# A nanobody against a TonB C-terminal domain protein

The target, a TonB C-terminal domain-containing protein from Sphingomonas kyeonggiensis: MRWLLPIALLAAPAASVAAVPHRYAVILAVTVDAEGRLVEVKLSKVIDAESGSTDAVDVPVPPQWMDAARAWLAKRDQPHEAKTYFTYAFYDPARPSEVLTGKQ

The starting nanobody: EVQLVESGGGLVQPGGSLRLSCTTSTSISDLFSMGWYRQAPGKQRELVASIISDGSTNYADSMKGRFTISRDNARNTVFLEMNNLTTEDTAVYYCNALQLSRAGIIYTYWGQGTQVTVSS

Structure prediction before any mutation:
Amino acid sequence: MRWLLPIALLAAPAASVAAVPHRYAVILAVTVDAEGRLVEVKLSKVIDAESGSTDAVDVPVPPQWMDAARAWLAKRDQPHEAKTYFTYAFYDPARPSEVLTGKQ
Amino acid sequence: EVQLVESGGGLVQPGGSLRLSCTTSTSISDLFSMGWYRQAPGKQRELVASIISDGSTNYADSMKGRFTISRDNARNTVFLEMNNLTTEDTAVYYCNALQLSRAGIIYTYWGQGTQVTVSS
């Protein structure tokens, strides 16, 4: 004996909450080899660039932003010394694939 | 050590304008952001405007359209142009800067503040 319940309780697609424009600074740890080739780019810390505080904030940074950050770093001169150094770029959740940087 | 010196505060009538200046002891290119904050008596310090190293700006919602942040990299100076001032804009205004060290440490620096008083 079977009954069919055609209940697709479709969750309405969660209405996308439009990402609120905001400026975060993403601190990156960049590892290079002795020839200056990028070995690794890791997210170290995110801070709220608008707050004036250096306290870390728990804001997820999407993979497409990290991909853009790696591409940006690949175009820069790197030290010719196996090391890890720190730099930064800005992340805006309203523009999640744009890496905002200073000159050079 | 980065030092920040504000100037340009003073007394102004409602509807008036002022321009604040903040001069840094280091090249602005060594700083990843600069900003203006204010603190009125009995209130918490709040962001007014910030400018990052690529020239992008951000404003607190209540300041949009009235205040403009800008910089002159050659003179290591950041400006805040304030227009259509009201008594609610009376506060001490502080310059702020953030710097990332090579070891990954983020330093924050504050100026001493400059008083802005809007009164008839």
């Amino acid at each position: 004996m079977r009954w069919l319940l055609p209940i697709a309780l479709l969750a309405a697609p969660a209405a996308s909450v439009a990402a609120v424009p905001h400026r975060y600074a993403v601190i990156l740890a960049v590892t290079v080899d002795a020839e200056g080739r990028l070995v690794e780019v890791k997210l170290s810390k995110v801070i709220d660039a608008e707050s004036g505080s250096t306290d870390a904030v728990d804001v997820p940074v999407p993979p497409q932003w990290m991909d853009a950050a790696r591409a940006w770093l690949a175009k820069r001169d790197q030290p010719h010394e196996a090391k890890t150094y720190f730099t930064y770029a800005f992340y805006d959740p309203a523009r999640p694939s744009e890496v905002l940087t200073g000159k050079q | 050590e980065v030092q920040l010196v504000e100037s340009g505060g003073g007394l102004v009538q409602p509807g008036g304008s002022l321009r604040l200046s903040c001069t840094t002891s280091t090249s602005i290119s060594d700083l990843f952001s600069m900003g203006w904050y204010r603190q009125a008596p009995g209130k918490q310090r709040e962001l007014v405007a910030s400018i990052i190293s690529d020239g992008s700006t951000n404003y607190a919602d209540s300041m949009k359209g009235r205040f403009t942040i800008s910089r002159d990299n050659a003179r290591n100076t950041v400006f805040l142009e304030m227009n259509n001032l009201t008594t609610e804009d009376t506060a001490v205004y502080y310059c702020n800067a953030l710097q990332l060290s090579r070891a990954g440490i983020i330093y924050t620096y504050w100026g001493q503040g400059t008083q802005v008083t809007v009164s008839s």

The target site combined strand residues, including Ile27, Ile47, Phe86, Tyr88 and Phe90, with loop residues such as Arg23, Glu50 and Thr54. The nanobody met it with its three binding loops, CDR1 to CDR3, and framework Tyr37. Numbering runs sequentially along each chain and follows no antibody scheme. All structures and binding changes described here were computed, not measured.

Each design was compared with the parent sequence, meaning the best one found up to that point.

## CDR2 and the middle of CDR3

Together, S56Y in CDR2 and R102Y in CDR3 were predicted to strengthen binding. Binder Ser56 had only grazed target Arg23, whereas tyrosine packed against Arg23 and Glu50 and hydrogen-bonded to the latter. Binder Tyr102 rested on target Tyr85 and made a backbone-to-backbone hydrogen bond with Phe86, which the arginine had hardly reached. Either replacement could explain the gain, and both entered the parent sequence.

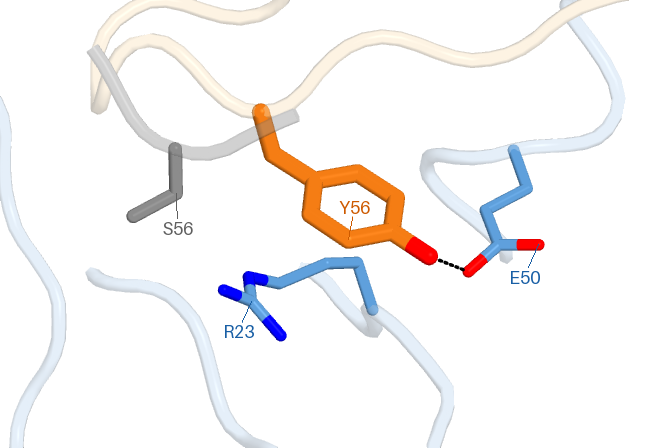
S56Y beside target Arg23 and Glu50, with the old side chain gray, the new one orange and target residues blue. Here and below, any dashes link polar atoms that lie close in one sampled model; the description keeps to bonds found in a majority of the models.

D54P in CDR2 was predicted to be very damaging. Binder Asp54 had formed a salt bridge with target Arg23 and contacted Phe90 and Thr101. Proline touched only target Thr101 and Gly102, and binder Ser53 lost its hydrogen bond to target Tyr88. Proline restricts the backbone, so it may have distorted the loop.

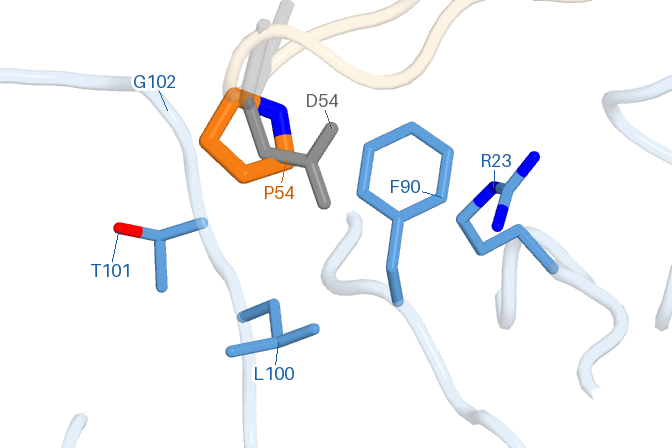
D54P near target Arg23, Phe90, Thr101 and Gly102.

Y102W in CDR3 was predicted to be tolerated. Tryptophan kept the contact with target Tyr85 and the backbone bond to Phe86, and also reached Pro79. The larger ring brought no evident benefit, so tyrosine stayed.

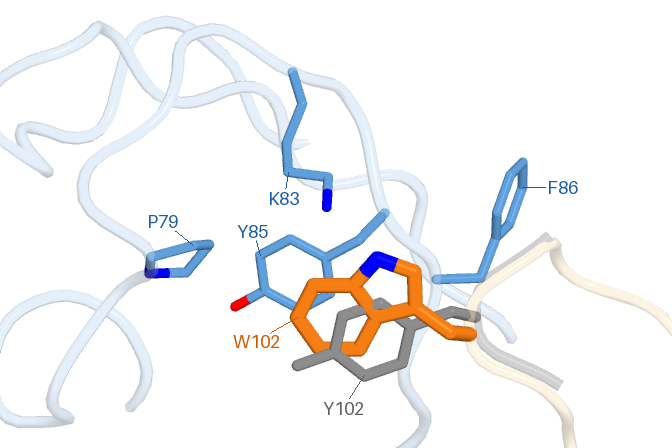
Y102W with target Pro79, Lys83, Tyr85 and Phe86.

The nearby replacement G104Y was computed to be highly unfavorable. Tyrosine packed against target Phe86, which glycine had merely brushed, but binder Tyr102 lost its hold on both Tyr85 and the Phe86 backbone of the target. The added bulk probably displaced more useful interactions.

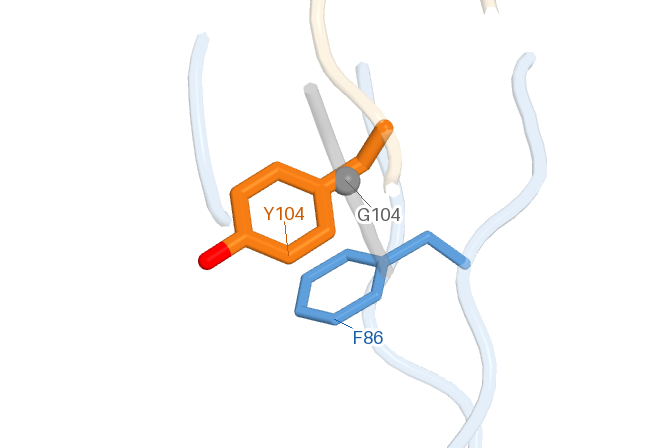
G104Y beside target Phe86.

## CDR1 and CDR2 around the target strands

A design combining F32K in CDR1 with S101D in CDR3 was predicted to bind far more weakly. Binder Phe32 had nestled among target Ala25, Ile47, Tyr88 and Phe90; lysine only skimmed Phe86 and Tyr88, and the nanobody shifted. Binder position 101 scarcely touched the target in either form. Losing the ring from a hydrophobic patch seemed the likelier cause, although the replacements were not separated.

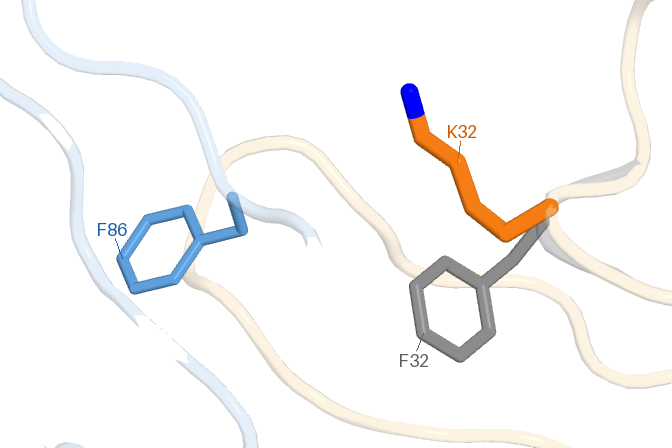
F32K near target Phe86, with the old binder laid onto the new pose.

Pairing D54H with Y56P in CDR2 was predicted to weaken binding greatly. Histidine bonded to the backbone of target Gly102 but gave up Arg23, Phe90 and Thr101. Proline lay against target Arg23, Ala49 and Glu50 without tyrosine's hydrogen bond. The cost could have come from either position.

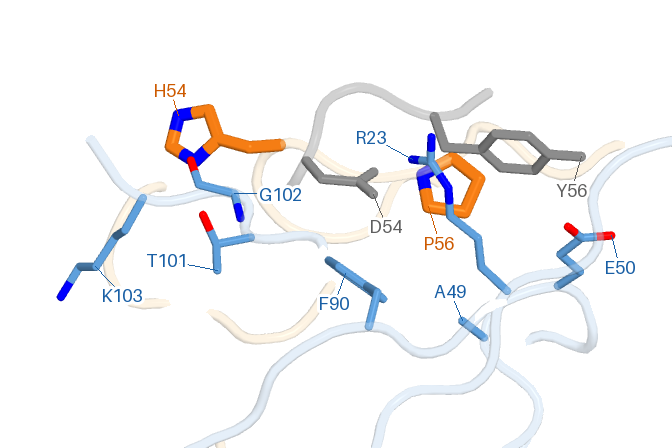
D54H and Y56P among target residues including Arg23, Glu50, Phe90 and Gly102.

I52F, also in CDR2, was predicted to be advantageous. Isoleucine had contacted target Arg23, Ala49 and Phe90, and phenylalanine kept the latter two. New hydrogen bonds joined the binder's Ser53 backbone to target Tyr88, and binder Tyr37 to the target's Gly52 backbone, suggesting that the ring seated the nanobody better. Binder Asp54 lost its salt bridge to target Arg23, which therefore appeared dispensable. I52F was carried forward.

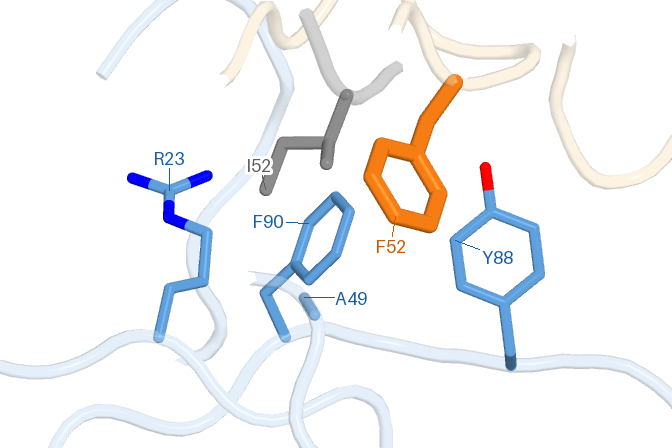
I52F with target Arg23, Ala49, Tyr88 and Phe90.

Further along CDR2, N58D was computed to be unfavorable. Asparagine had hydrogen-bonded to the backbone of target Glu50. Aspartate still touched that residue, but it lacks the amide donor and brought two negative charges together, a plausible source of the penalty.

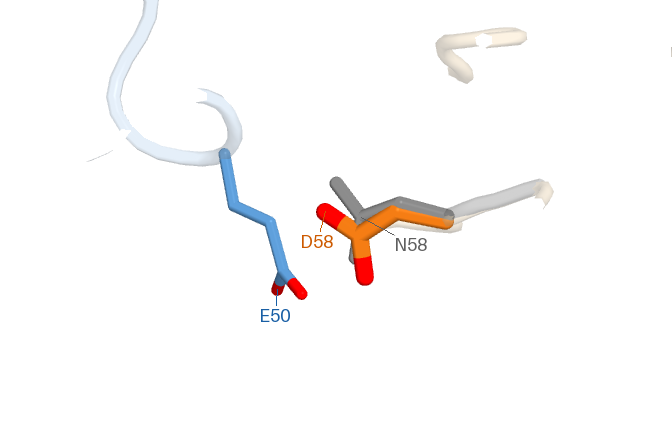
N58D beside target Glu50, with the old binder superimposed on the new pose.

Restoring the original serine with Y56S was predicted to be very harmful. In this parent sequence, binder Tyr56 lay across target Arg23, Phe90 and Gly102, while serine offered only a hydrogen bond to Arg23. This single replacement showed that the tyrosine mattered in its own right, probably through its broad packing surface.

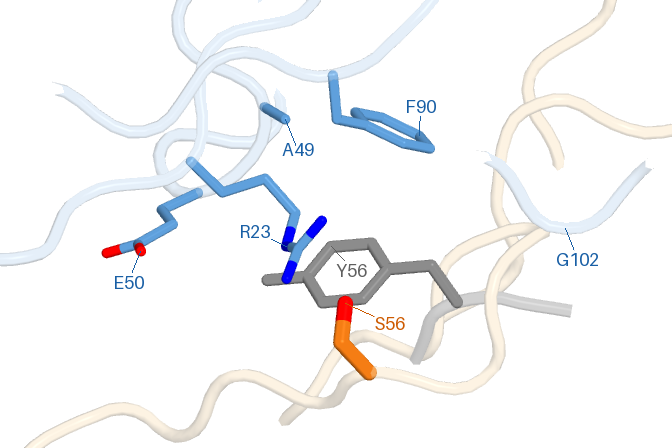
Y56S near target Arg23, Glu50, Phe90 and Gly102.

With F32H in CDR1, the nanobody was predicted to bind much more weakly. Phenylalanine had covered target Ala25, Ile27, Ile47 and Tyr88. Histidine instead bonded to the backbone of target Phe86, with the nanobody docked differently. A smaller, more polar ring apparently could not anchor this patch.

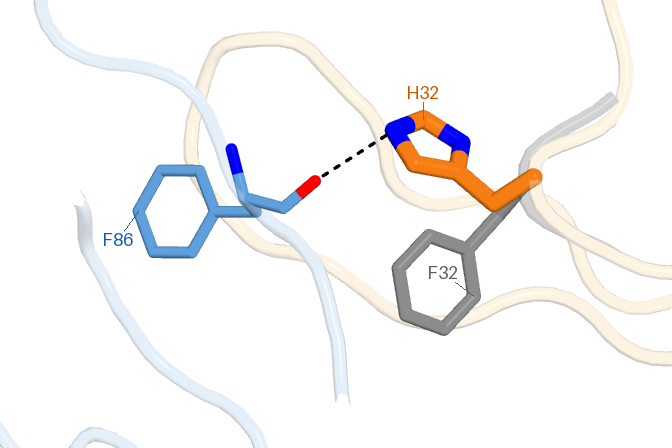
F32H near target Phe86, with the old binder overlaid on the new pose.

Y56D in CDR2 was computed to be strongly unfavorable. Aspartate made a salt bridge with target Arg23 but surrendered the ring's packing on Arg23, Phe90 and Gly102. Complementary charge seemed a poor substitute for that coverage.

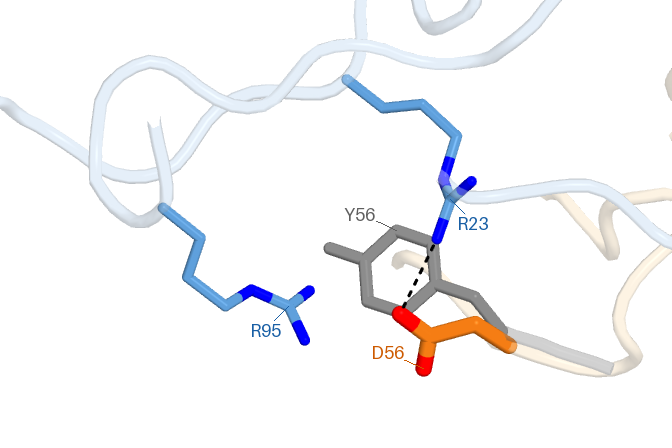
Y56D with target Arg23 and Arg95, the old binder laid onto the new pose.

S53N in the same loop was predicted to weaken binding. Serine had hydrogen-bonded to target Tyr88 through both its backbone and its side chain, whereas asparagine made only glancing contact. The longer side chain probably did not fit that close geometry.

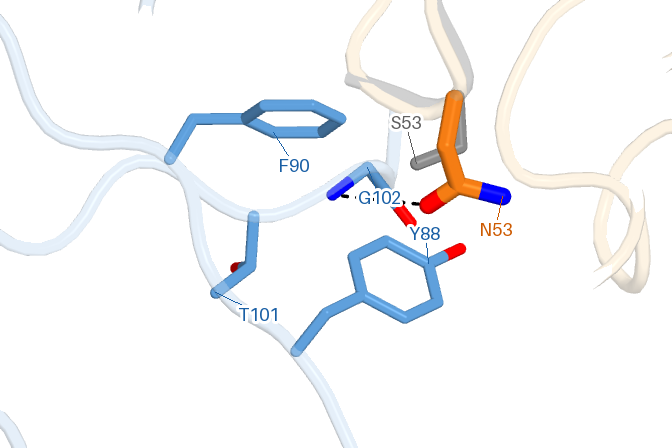
S53N near target Tyr88 and Phe90, with the old binder superimposed on the new pose.

In CDR1, F32S was predicted to be severely damaging. Serine retained contact with target Tyr88 but left Ala25, Ile27 and Ile47, and the nanobody moved. Lysine, histidine and serine had now each accompanied an altered pose, pointing to binder Phe32 as a hydrophobic anchor.

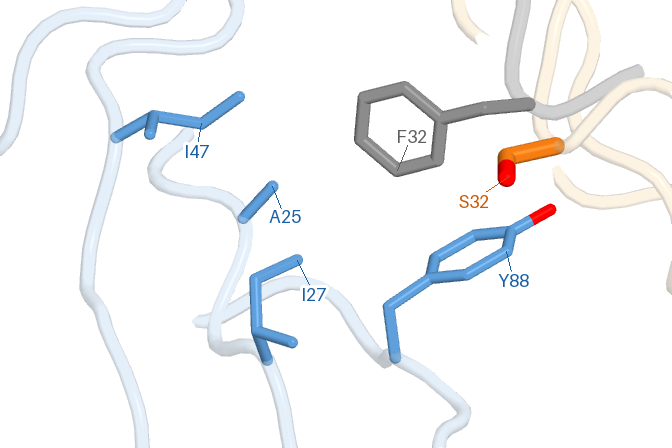
F32S with target Ala25, Ile27, Ile47 and Tyr88.

## The CDR3 side of the interface

I106L was predicted to be helpful. Binder Ile106 had contacted only target Thr54 in the parent sequence, while leucine also reached Ile27 and Ile47. Binder Phe32 meanwhile let go of target Ile27. Leucine is the same size as isoleucine but branches farther from the backbone, which may have suited this nonpolar surface. It joined the parent sequence.

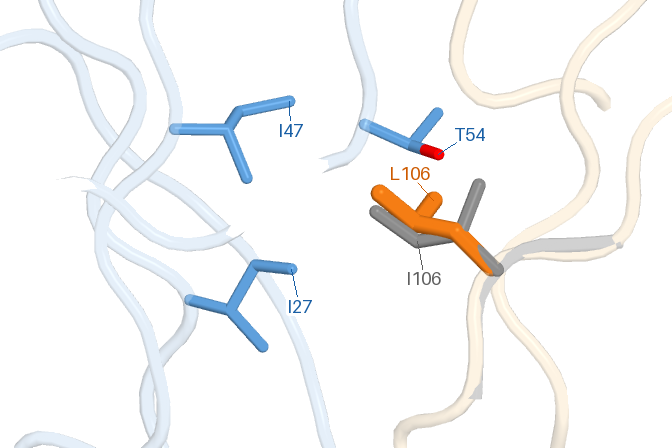
I106L against target Ile27, Ile47 and Thr54.

A103S and T108S together were predicted to be harmless, though without benefit. Binder position 103 remained at the fringe of target Phe86, and position 108 lost a faint contact with target Thr54. Neither replacement was kept.

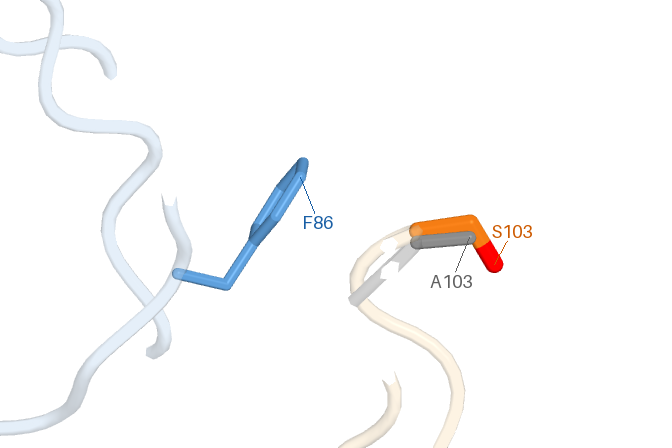
A103S beside target Phe86.

On its own, A103S was computed to be neutral and was again left out. Alanine and serine both only brushed target Phe86, so the hydroxyl presumably had little to act on.

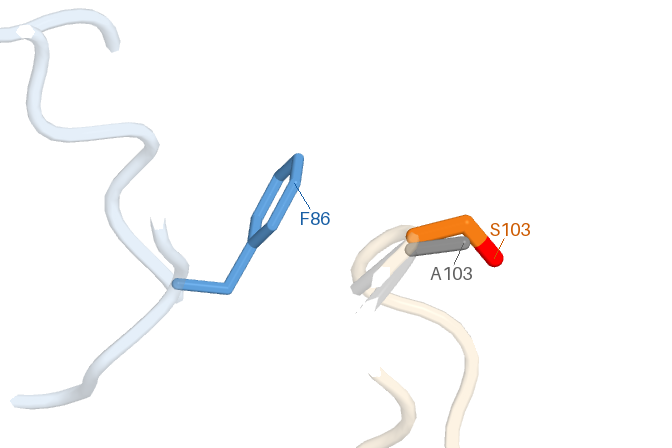
A103S with target Phe86.

## CDR2 and the edge of CDR3

The CDR2 pair G55L and Y56Q was predicted to weaken binding sharply. Glycine had lightly touched target Gly102, and leucine found no stable partner. Glutamine kept tyrosine's contact with target Arg23 but not Phe90. The nanobody shifted, and its Ser53, Asp54 and Asn58 each lost hydrogen bonding. Losing the ring, glycine's backbone freedom or both could have been responsible.

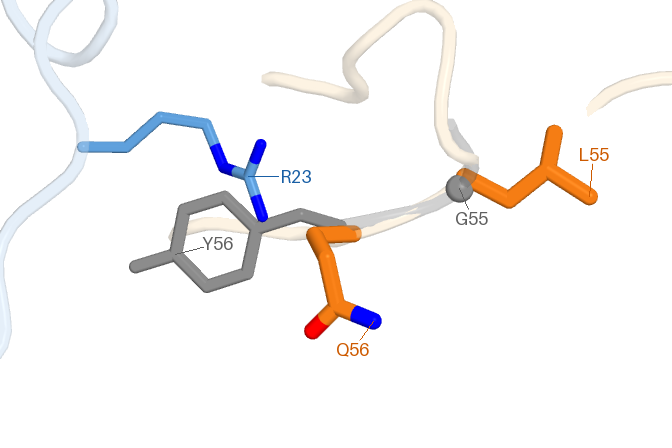
G55L and Y56Q near target Arg23, with the old binder overlaid on the new pose.

S101T in CDR3 was predicted to be tolerated but offered no gain, and was not retained. Like serine, threonine hardly met target Phe86, consistent with a peripheral position that had room for a methyl group.

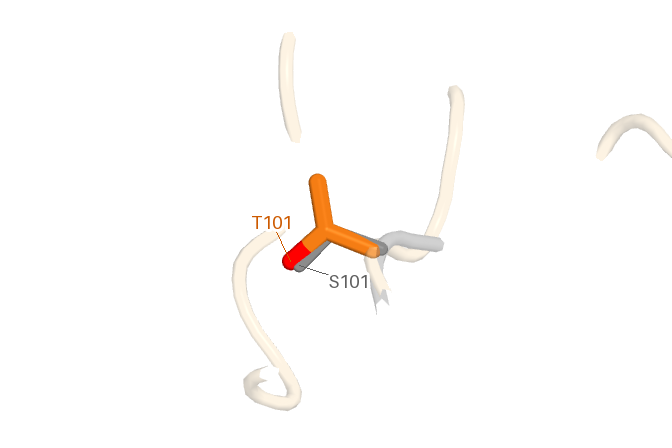
S101T, with no target residue close enough to be drawn.

N58D, tried again in the parent sequence containing Leu106, was predicted to be very damaging. Aspartate once more traded a hydrogen bond to the target's Glu50 backbone for a like-charge encounter. Binder Tyr37, Ser53 and Asp54 also lost hydrogen bonds, and the return of Asp54's salt bridge to target Arg23 did not compensate.

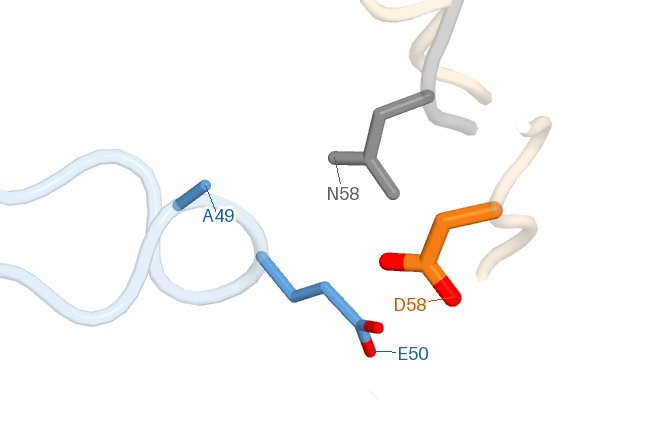
N58D beside target Ala49 and Glu50.

## The whole interface

The best design carried I52F, S56Y, R102Y and I106L. Its interface was modelled with confidence, and it was predicted to bind far more tightly than the starting nanobody.

Its sequence: EVQLVESGGGLVQPGGSLRLSCTTSTSISDLFSMGWYRQAPGKQRELVASIFSDGYTNYADSMKGRFTISRDNARNTVFLEMNNLTTEDTAVYYCNALQLSYAGILYTYWGQGTQVTVSS

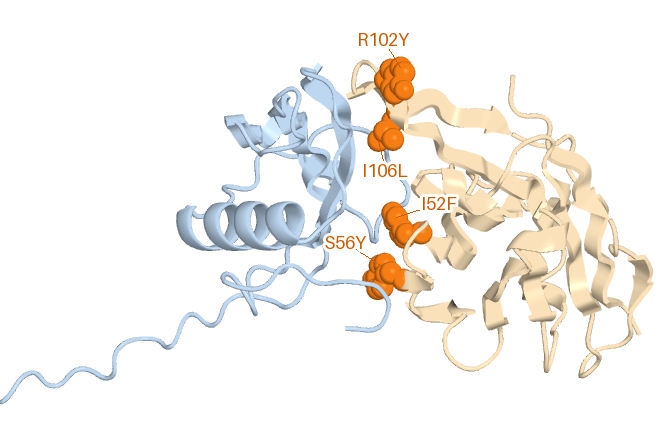
The final complex, with the target pale blue, the binder pale orange and side chains that differ from the start as orange spheres.

The predictions favored hydrophobic coverage of the target strands: binder Phe32 on target Ile47 and Tyr88, and binder Leu106 on target Ile27 and Ile47. Binder Leu100 also packed on the strands but was never varied. In CDR2 they favored aromatic rings, with binder Phe52 on target Ala49 and Phe90, and binder Tyr56 on target Arg23 and Phe90.

Around these, the preferred binder residues were Ser53, Asp54 and Asn58, hydrogen-bonding respectively to the target's Tyr88, Gly102 backbone and Glu50 backbone. Binder position 102 accepted tyrosine or tryptophan, and positions 101, 103 and 108 tolerated conservative replacements. The predictions argued against polar side chains at binder position 32, small polar ones at 56, proline at 54, extra bulk at 53 or 104, and a negative charge at 58 beside target Glu50.